Nanobody recognition of a YqcC-like domain

The target is a YqcC-like domain-containing protein from Gammaproteobacteria, and the sequence used here may be one domain of it.

Target sequence: MNNQEVLALLDAMETELRCLNVWETCPPSSEALSSTTPFCIDTLQMSQWLQWVFMPRIRAIVEAGGVLPSGANMKPYAQEALPVDKIESEQLILLIERFDRLMQ

Starting nanobody (VHH) sequence: QVQLQESGGGLVQAGGSLRLSCAASGSGSGIFFMGWYRQAPGKQRELLASILRRGVTNYADSVKDRFTISRDNAKNTVYLQINSLKPEDTAVYYCNSLLVLSSRDKETYWGQGTQVTVSS

Co-folded model of the target and the binder:
């Protein structure tokens, strides 16, 4: 696993979320972040799940020298969820797919 | 507004199978997410499987080889096929749905549950 590649992908994802104007300065409530539904679909938009749940978790794993989770399959979920959230970005889907491939 | 009715539970011997059904009624348009949870006595409710309107599925690791979720959008019904049942699968099984009213307004609905009891 190439930690520099993962960190570069995290930076690219933050850049895209900022370009889409969905990067937030205040976190969701602890209740929303504690959702047990997949991707916190009941309490978070997918952009929020990426920013506040996914990206911090991946960064923490990499910085601790750990192994990324395997079996990731976020792209199909993103393709259904982003339109519901009124977010349209081929670049974000591409970045999500690259993470899926890294976490095969 | 949305009402969920589970069926298909019962008593089954270990190694057996059941097919659970959950029918949604009320204003059923806009149902985005449907899922199956279970809760054993003294334990937290846990998600087993979920399915989105266009068929994207997710499964808990503990059940992904034995359980299959499917959805009939015309009937607003979700099914859970549960195979190779073990005594530890004994629980009340609940159906859940998520209705999207707007990008920031989502409502969750729960069924009353159906008991599954697996005997050795």
């Amino acid at each position: 696993m190439n930690n520099q590649e993962v960190l570069a992908l995290l930076d690219a994802m933050e850049t895209e979320l900022r370009c889409l104007n969905v990067w937030e300065t205040c976190p969701p409530s602890s209740e929303a972040l504690s959702s047990t539904t997949p991707f916190c679909i009941d309490t978070l938009q997918m952009s929020q799940w990426l920013q506040w749940v996914f990206m911090p978790r991946i960064r923490a794993i990499v910085e601790a020298g750990g192994v990324l989770p395997s079996g990731a399959n976020m792209k199909p979920y993103a393709q259904e969820a982003l339109p519901v959230d009124k977010i349209e970005s081929e670049q974000l889907i591409l970045l999500i797919e690259r993470f899926d491939r890294l976490m095969q | 507004q949305v009402q969920l009715q589970e069926s298909g539970g019962g008593l089954v011997q270990a190694g057996g199978s059941l097919r659970l059904s959950c029918a949604a009624s009320g204003s059923g348009s806009g149902i985005f997410f449907m899922g199956w949870y279970r809760q054993a006595p003294g334990k937290q409710r846990e998600l087993l499987a979920s399915i989105l309107r266009r068929g994207v599925t997710n499964y808990a690791d503990s059940v992904k080889d034995r359980f299959t979720i499917s959805r009939d959008n015309a009937k607003n019904t979700v099914y859970l096929q549960i195979n190779s049942l073990k005594p530890e699968d004994t629980a009340v099984y609940y159906c859940n749905s998520l209705l999207v009213l707007s990008s920031r307004d989502k409502e969750t609905y729960w069924g009353q549950g159906t008991q599954v009891t697996v005997s050795s």

Residues are numbered sequentially along each chain, without an antibody numbering scheme. The target's site combines a largely helical stretch from P76 to K86 with loop residues, among them E24, P38 and I41 through Q45. It mixes nonpolar side chains with acidic ones. The starting nanobody meets it with all three binding loops, CDR1, CDR2 and CDR3, and with framework residue L47.

Every structure and outcome here comes from computational prediction, and none from an assay. Each variant is made from the current lead, initially the starting nanobody, and compared with it.

The first variant changes F to E at position 33 in CDR1, where the phenylalanine rests against the target's P38 and I41. It is expected to be a much weaker binder and is set aside. The model finds no reliable pose for it. A likely reason is that a short acidic side chain is a poor partner for this nonpolar patch, especially with the target's D42 close by.

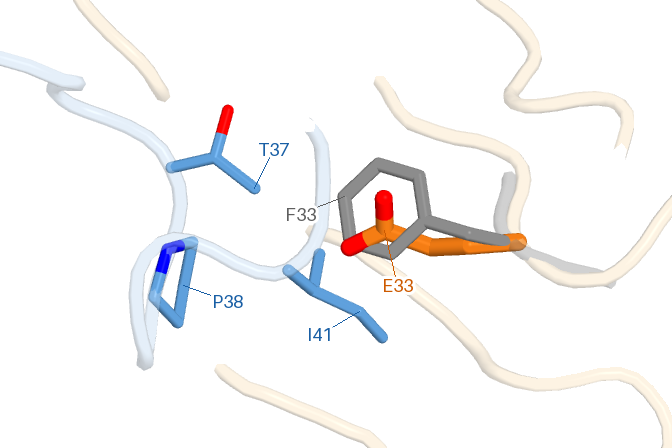
F33E beside the target's T37, P38 and I41, with the old side chain gray, the new one orange and target residues blue. Only one of the repeated predictions is pictured each time, with dashes for its possible hydrogen bonds; the description keeps to bonds found in a majority of the models.

In CDR2, R54 lies against the target's E80 and hydrogen-bonds to it through the nanobody backbone. Changing R to E at position 54 is predicted to be neutral, so the lead is unchanged. Glutamate keeps both interactions, while the nanobody's S103 and R104 pick up contacts with the target's Q45. Tolerance of a charge reversal suggests that the backbone matters more here than the positive charge.

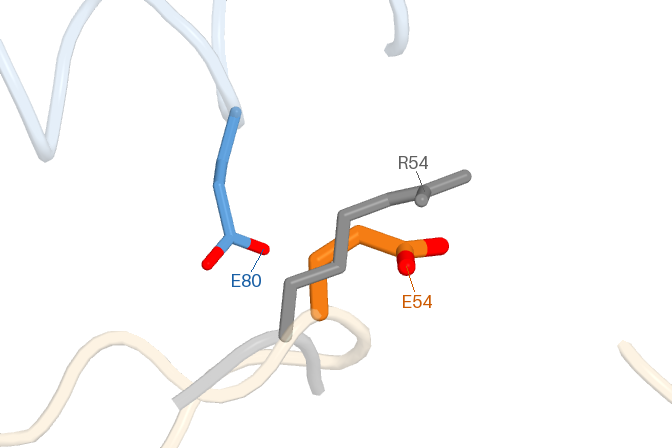
R54E beside the target's E80.

The next substitution is L to N at position 98, a CDR3 residue that touches the target's I41 and D42. This variant comes out behind in the prediction and is dropped. Its placement is uncertain, but asparagine is similar in size to leucine and far more polar, so it probably covers the isoleucine less well.

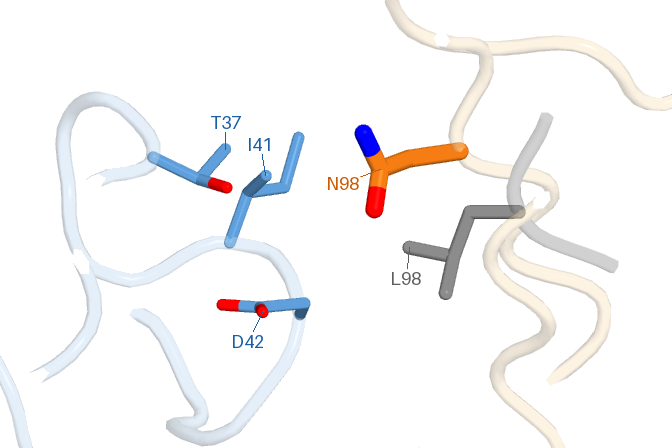
L98N with the target's T37, I41 and D42.

One variant combines F to R at position 33 with K to R at position 106. F33 contacts the target's P38 and I41, and K106 in CDR3 hydrogen-bonds to the backbone of I41. The pair is predicted to be beneficial and becomes the current lead. R33 still touches I41 but leaves P38, while R106 keeps the hydrogen bond and adds a salt bridge to the target's D85. Elsewhere, the backbones of the nanobody's G55 and S103 bond to the target's E80 and Q45 respectively, and its R104 pairs with E24. Arginine's broad, positively charged tip plausibly suits this acidic surface, though neither substitution can be credited alone.

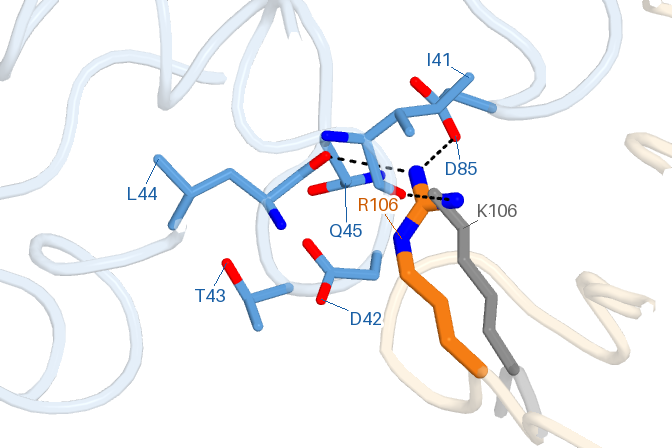
K106R with the target's I41 through Q45 and D85.

The same positions change again, R to Y at position 33 and R to H at position 106. In the lead, both arginines contact the target's I41, and R106 also reaches D85. By the model, this variant is much less likely to bind, and both arginines stay. No dependable pose emerges. Histidine is shorter and mostly uncharged, so it would probably lose the salt bridge, but the tyrosine may share the blame.

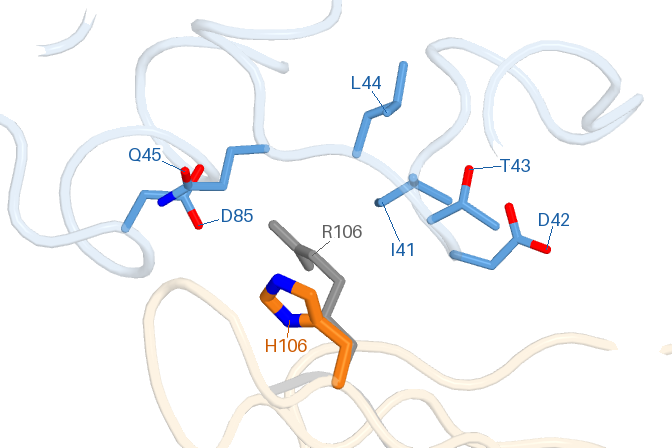
R106H, laid onto the earlier design's pose, with the target's I41 through Q45 and D85.

Changing R to Y at position 104 replaces the CDR3 residue that forms a salt bridge with the target's E24. The substitution is predicted to be strongly deleterious and is not kept. The model cannot place the variant with confidence. Tyrosine has no positive charge to offer the glutamate, which suggests that this ion pair helps secure the loop.

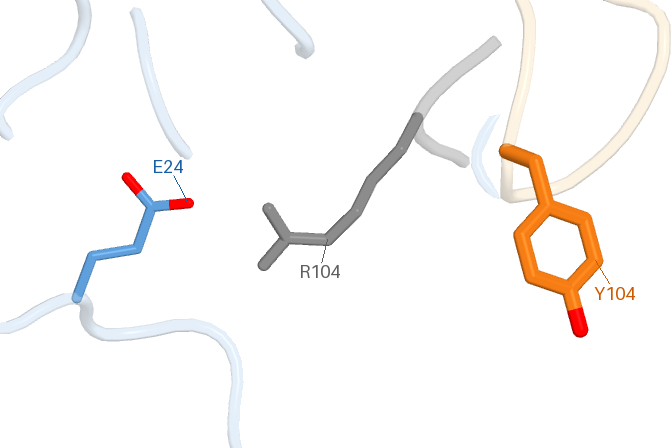
R104Y, laid onto the earlier design's pose, beside the target's E24.

Another variant pairs F to L at position 32 with R to H at position 54. F32 in CDR1 spans the target's I41, E80, A81 and V84, while R54 contacts E80. The combination falls far behind the lead in the prediction and is discarded. Its binding geometry is unresolved. Leucine may be too small to bridge the target's loop and helix as the aromatic ring does, although the histidine's effect cannot be separated out.

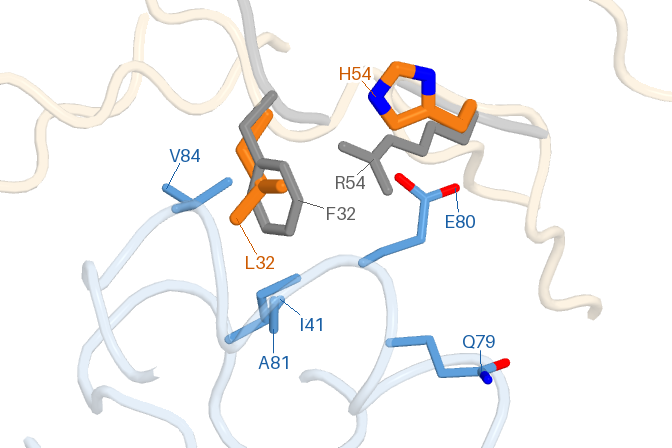
F32L and R54H with the target's I41, Q79, E80, A81 and V84.

N58 in CDR2 sits against the target's P38. With N to Y at position 58, the nanobody is expected to be a stronger binder, and this variant takes over as the current lead. Tyrosine touches the same proline, and the nanobody's R106 gains a contact with the target's T43. Aromatic faces often stack well on proline rings, which may account for the gain.

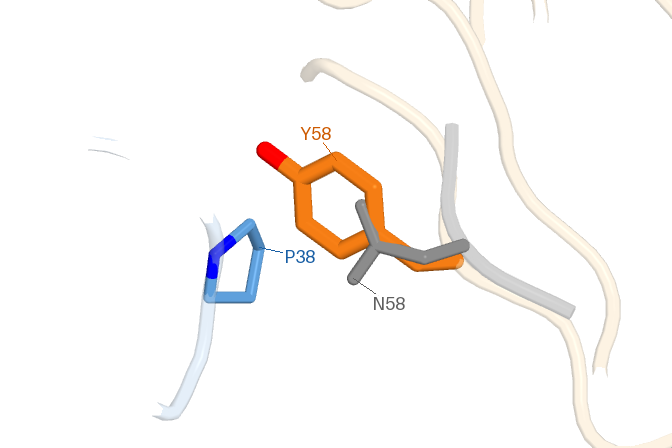
N58Y beside the target's P38.

Also in CDR2, L52 fits against the target's Y77 and E80. A change of L to I at position 52 is predicted to be highly deleterious, so leucine remains. The model settles on no convincing pose. Isoleucine has the same volume but branches nearer the backbone, so shape is a likelier cause than any loss of hydrophobicity.

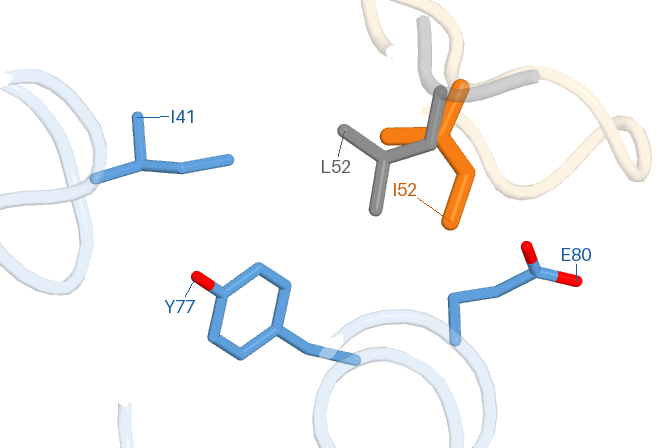
L52I with the target's I41, Y77 and E80.

The next variant changes R to Y at position 53 in CDR2 and T to Y at position 108 in CDR3. The old residues only graze the target, at E80 and D42 respectively. It is expected to be a far weaker binder and is not carried forward. No trustworthy pose is available, and such light contacts do not explain the loss. Either ring might crowd the interface or disturb its own loop.

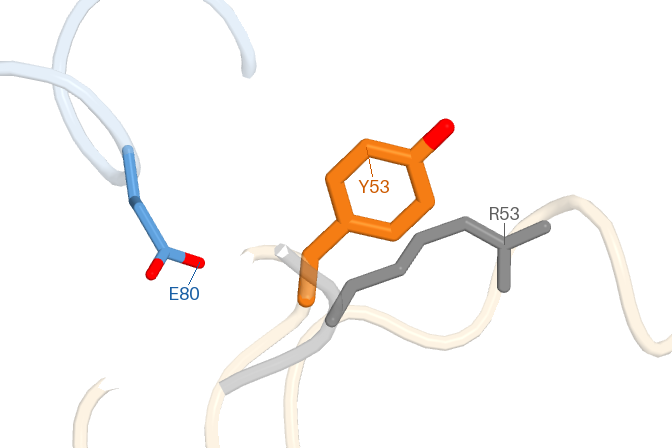
R53Y beside the target's E80.

In the current lead, S103 in CDR3 makes only a glancing contact with the target's Q45. Changing S to P at position 103 comes out ahead in the prediction, and the variant becomes the new lead. Proline nestles against the target's Q45, D85 and K86. Its ring adds contact surface and restricts the backbone, which may hold CDR3 in a shape that fits the site.

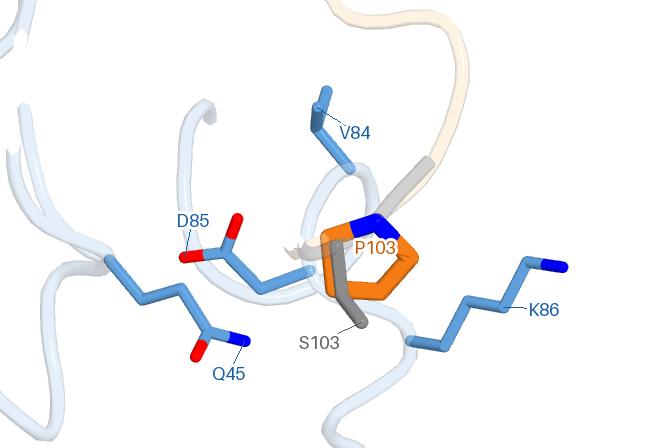
S103P with the target's Q45, V84, D85 and K86.

A further variant has L to V at position 52, replacing the leucine that touches the target's Y77 and E80. The model rates it much less likely to bind, and the lead stands. Valine retains E80 but no longer reaches Y77. The nanobody also loses hydrogen bonds from the R53 backbone to the target's E80 and from R106 to the backbone of the target's L44. Like isoleucine, valine branches close to the main chain, and a poor fit here appears to unsettle other contacts.

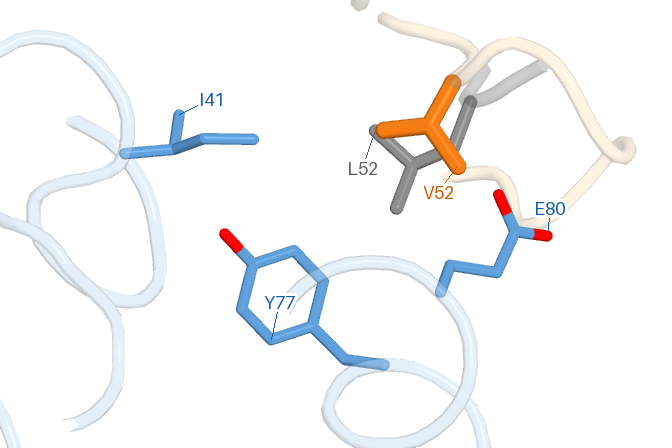
L52V with the target's I41, Y77 and E80.

By now R106 bonds to the target's backbone at I41 and L44, lies against T43 and pairs with D85. The substitution R to A at position 106 is predicted to be severely deleterious and is rejected. The variant has no reliable pose. A methyl group can supply none of these polar interactions, and this single change supports the view that the long basic side chain anchors CDR3.

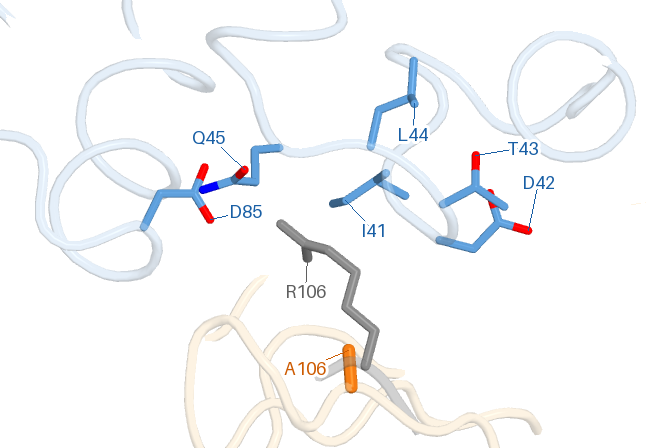
R106A, laid onto the earlier design's pose, with the target's I41 through Q45 and D85.

R to H at position 54 is next combined with P to H at position 103. R54 contacts the target's E80, and P103 meets Q45, D85 and K86. The prediction puts this variant far behind, so neither substitution is retained. Its position on the target is uncertain. Losing the proline's compact fit is a plausible cause, but histidine at position 54 has now appeared in two poorly rated pairs and may also contribute.

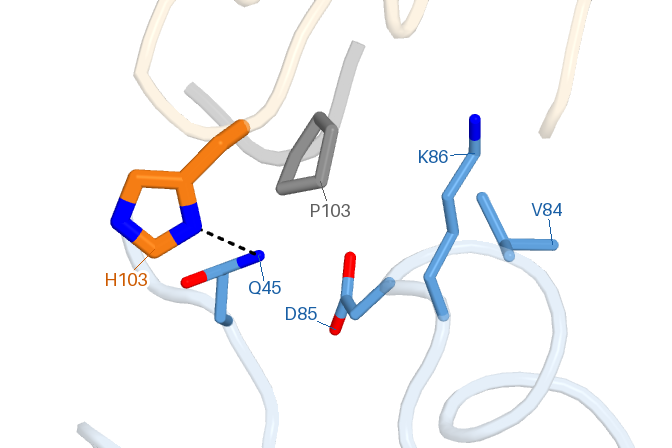
P103H with the target's Q45, V84, D85 and K86.

Within CDR3, one variant joins L to E at position 98 with R to P at position 106. L98 covers the target's I41 and D42, while R106 links that target loop to D85. The result is expected to be a much weaker binder, leaving the lead in place. The model yields no dependable complex. Glutamate would bring negative charge next to D42, and proline cannot replace arginine's hydrogen bonds or salt bridge, so either could be responsible.

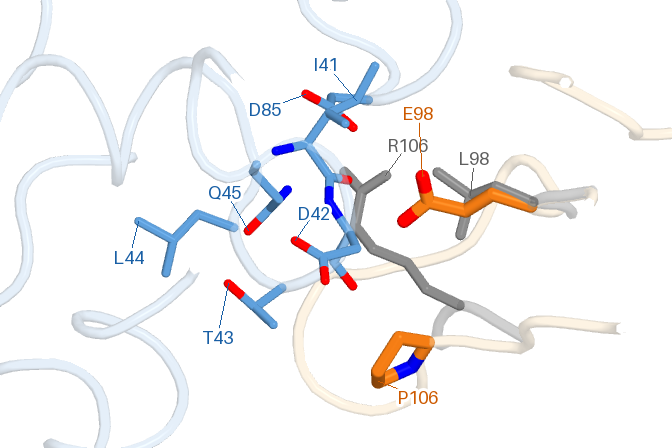
L98E and R106P, laid onto the earlier design's pose, with the target's I41 through Q45 and D85.

G28 in CDR1 has no persistent contact with the target. Changing G to T at position 28 is predicted to make essentially no difference, and glycine is kept. Threonine makes no lasting contact either, although the nanobody's P103 loses touch with the target's Q45. The position probably lies too far from the interface to matter much.

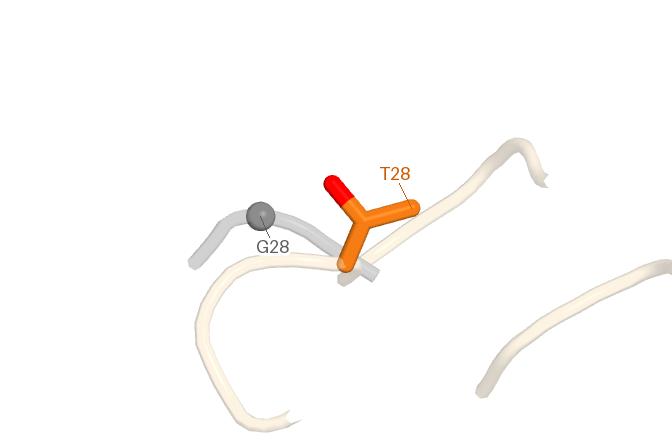
G28T, with no target residue close enough to be drawn.

Changing Y to L at position 58 replaces the ring that rests on the target's P38. By the model, this variant is far less likely to bind, and tyrosine stays. Leucine still touches the proline, but the nanobody's R106 loses its hydrogen bond to the backbone of the target's L44. Since tyrosine outperforms both asparagine and leucine, its flat ring seems to offer something that hydrophobicity alone does not.

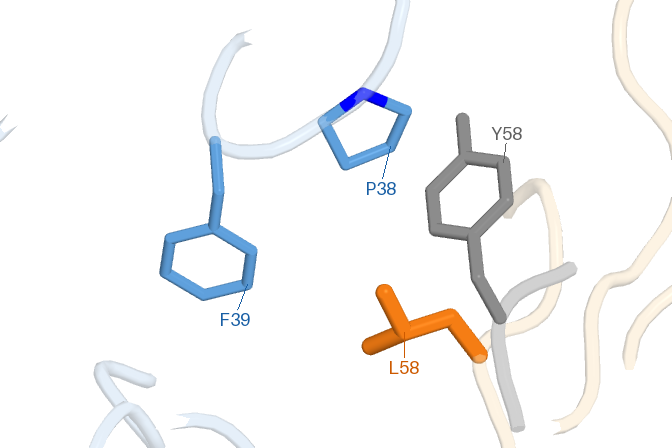
Y58L with the target's P38 and F39.

The substitution L to I at position 52 returns, now in the lead containing P103, where leucine still contacts the target's Y77 and E80. It again comes out far behind in the prediction and is dropped. This time a pose is obtained, in which isoleucine keeps E80 but misses Y77, and the nanobody's G55 and V56 lose their backbone hydrogen bonds to E80. As with valine, early branching seems to cost the tyrosine contact and disturb CDR2.

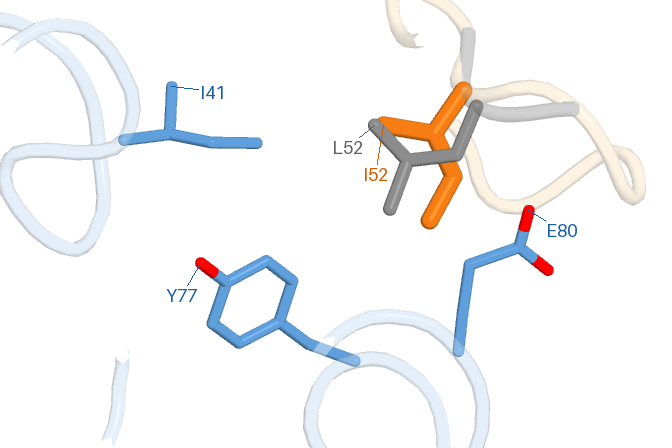
L52I with the target's I41, Y77 and E80.

The best design overall carries F33R, N58Y, S103P and K106R. It is expected to be a much stronger binder than the starting nanobody, although confidence in its modelled interface is only moderate.

Final sequence: QVQLQESGGGLVQAGGSLRLSCAASGSGSGIFRMGWYRQAPGKQRELLASILRRGVTYYADSVKDRFTISRDNAKNTVYLQINSLKPEDTAVYYCNSLLVLSPRDRETYWGQGTQVTVSS

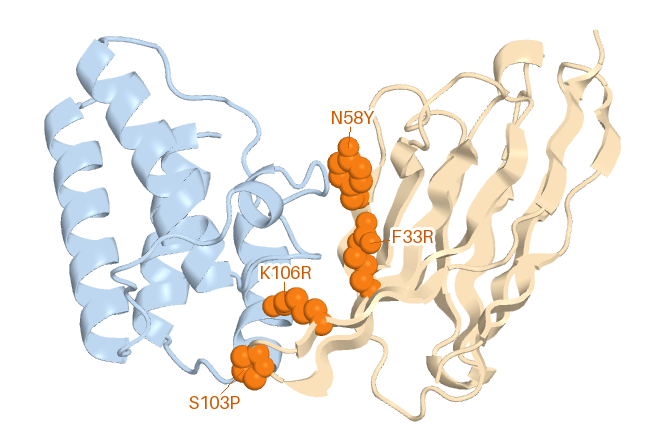
The final complex, with the target pale blue, the nanobody pale orange and side chains that differ from the start as orange spheres.

Against this target, the predictions favor shaped nonpolar contacts supported by well-placed positive charges. The nanobody does best with leucine at position 52 to reach the target's Y77, tyrosine at 58 against P38, leucine at 98 over I41, and proline at 103 among Q45, D85 and K86. Its F32 spans the target's loop and helix, and its R33 touches I41, though neither has its contribution isolated. Arginine is favored at 104 to pair with the target's E24, and at 106 to connect D85 with the backbone of I41 and L44. The nanobody backbone from 53 to 56 holds the target's E80, with no evident need for positive charge at 54.

The predictions argue against glutamate at nanobody position 33, early-branching side chains at 52, leucine in place of the ring at 58, polar replacements at 98, and giving up the positive charge at 104 or 106.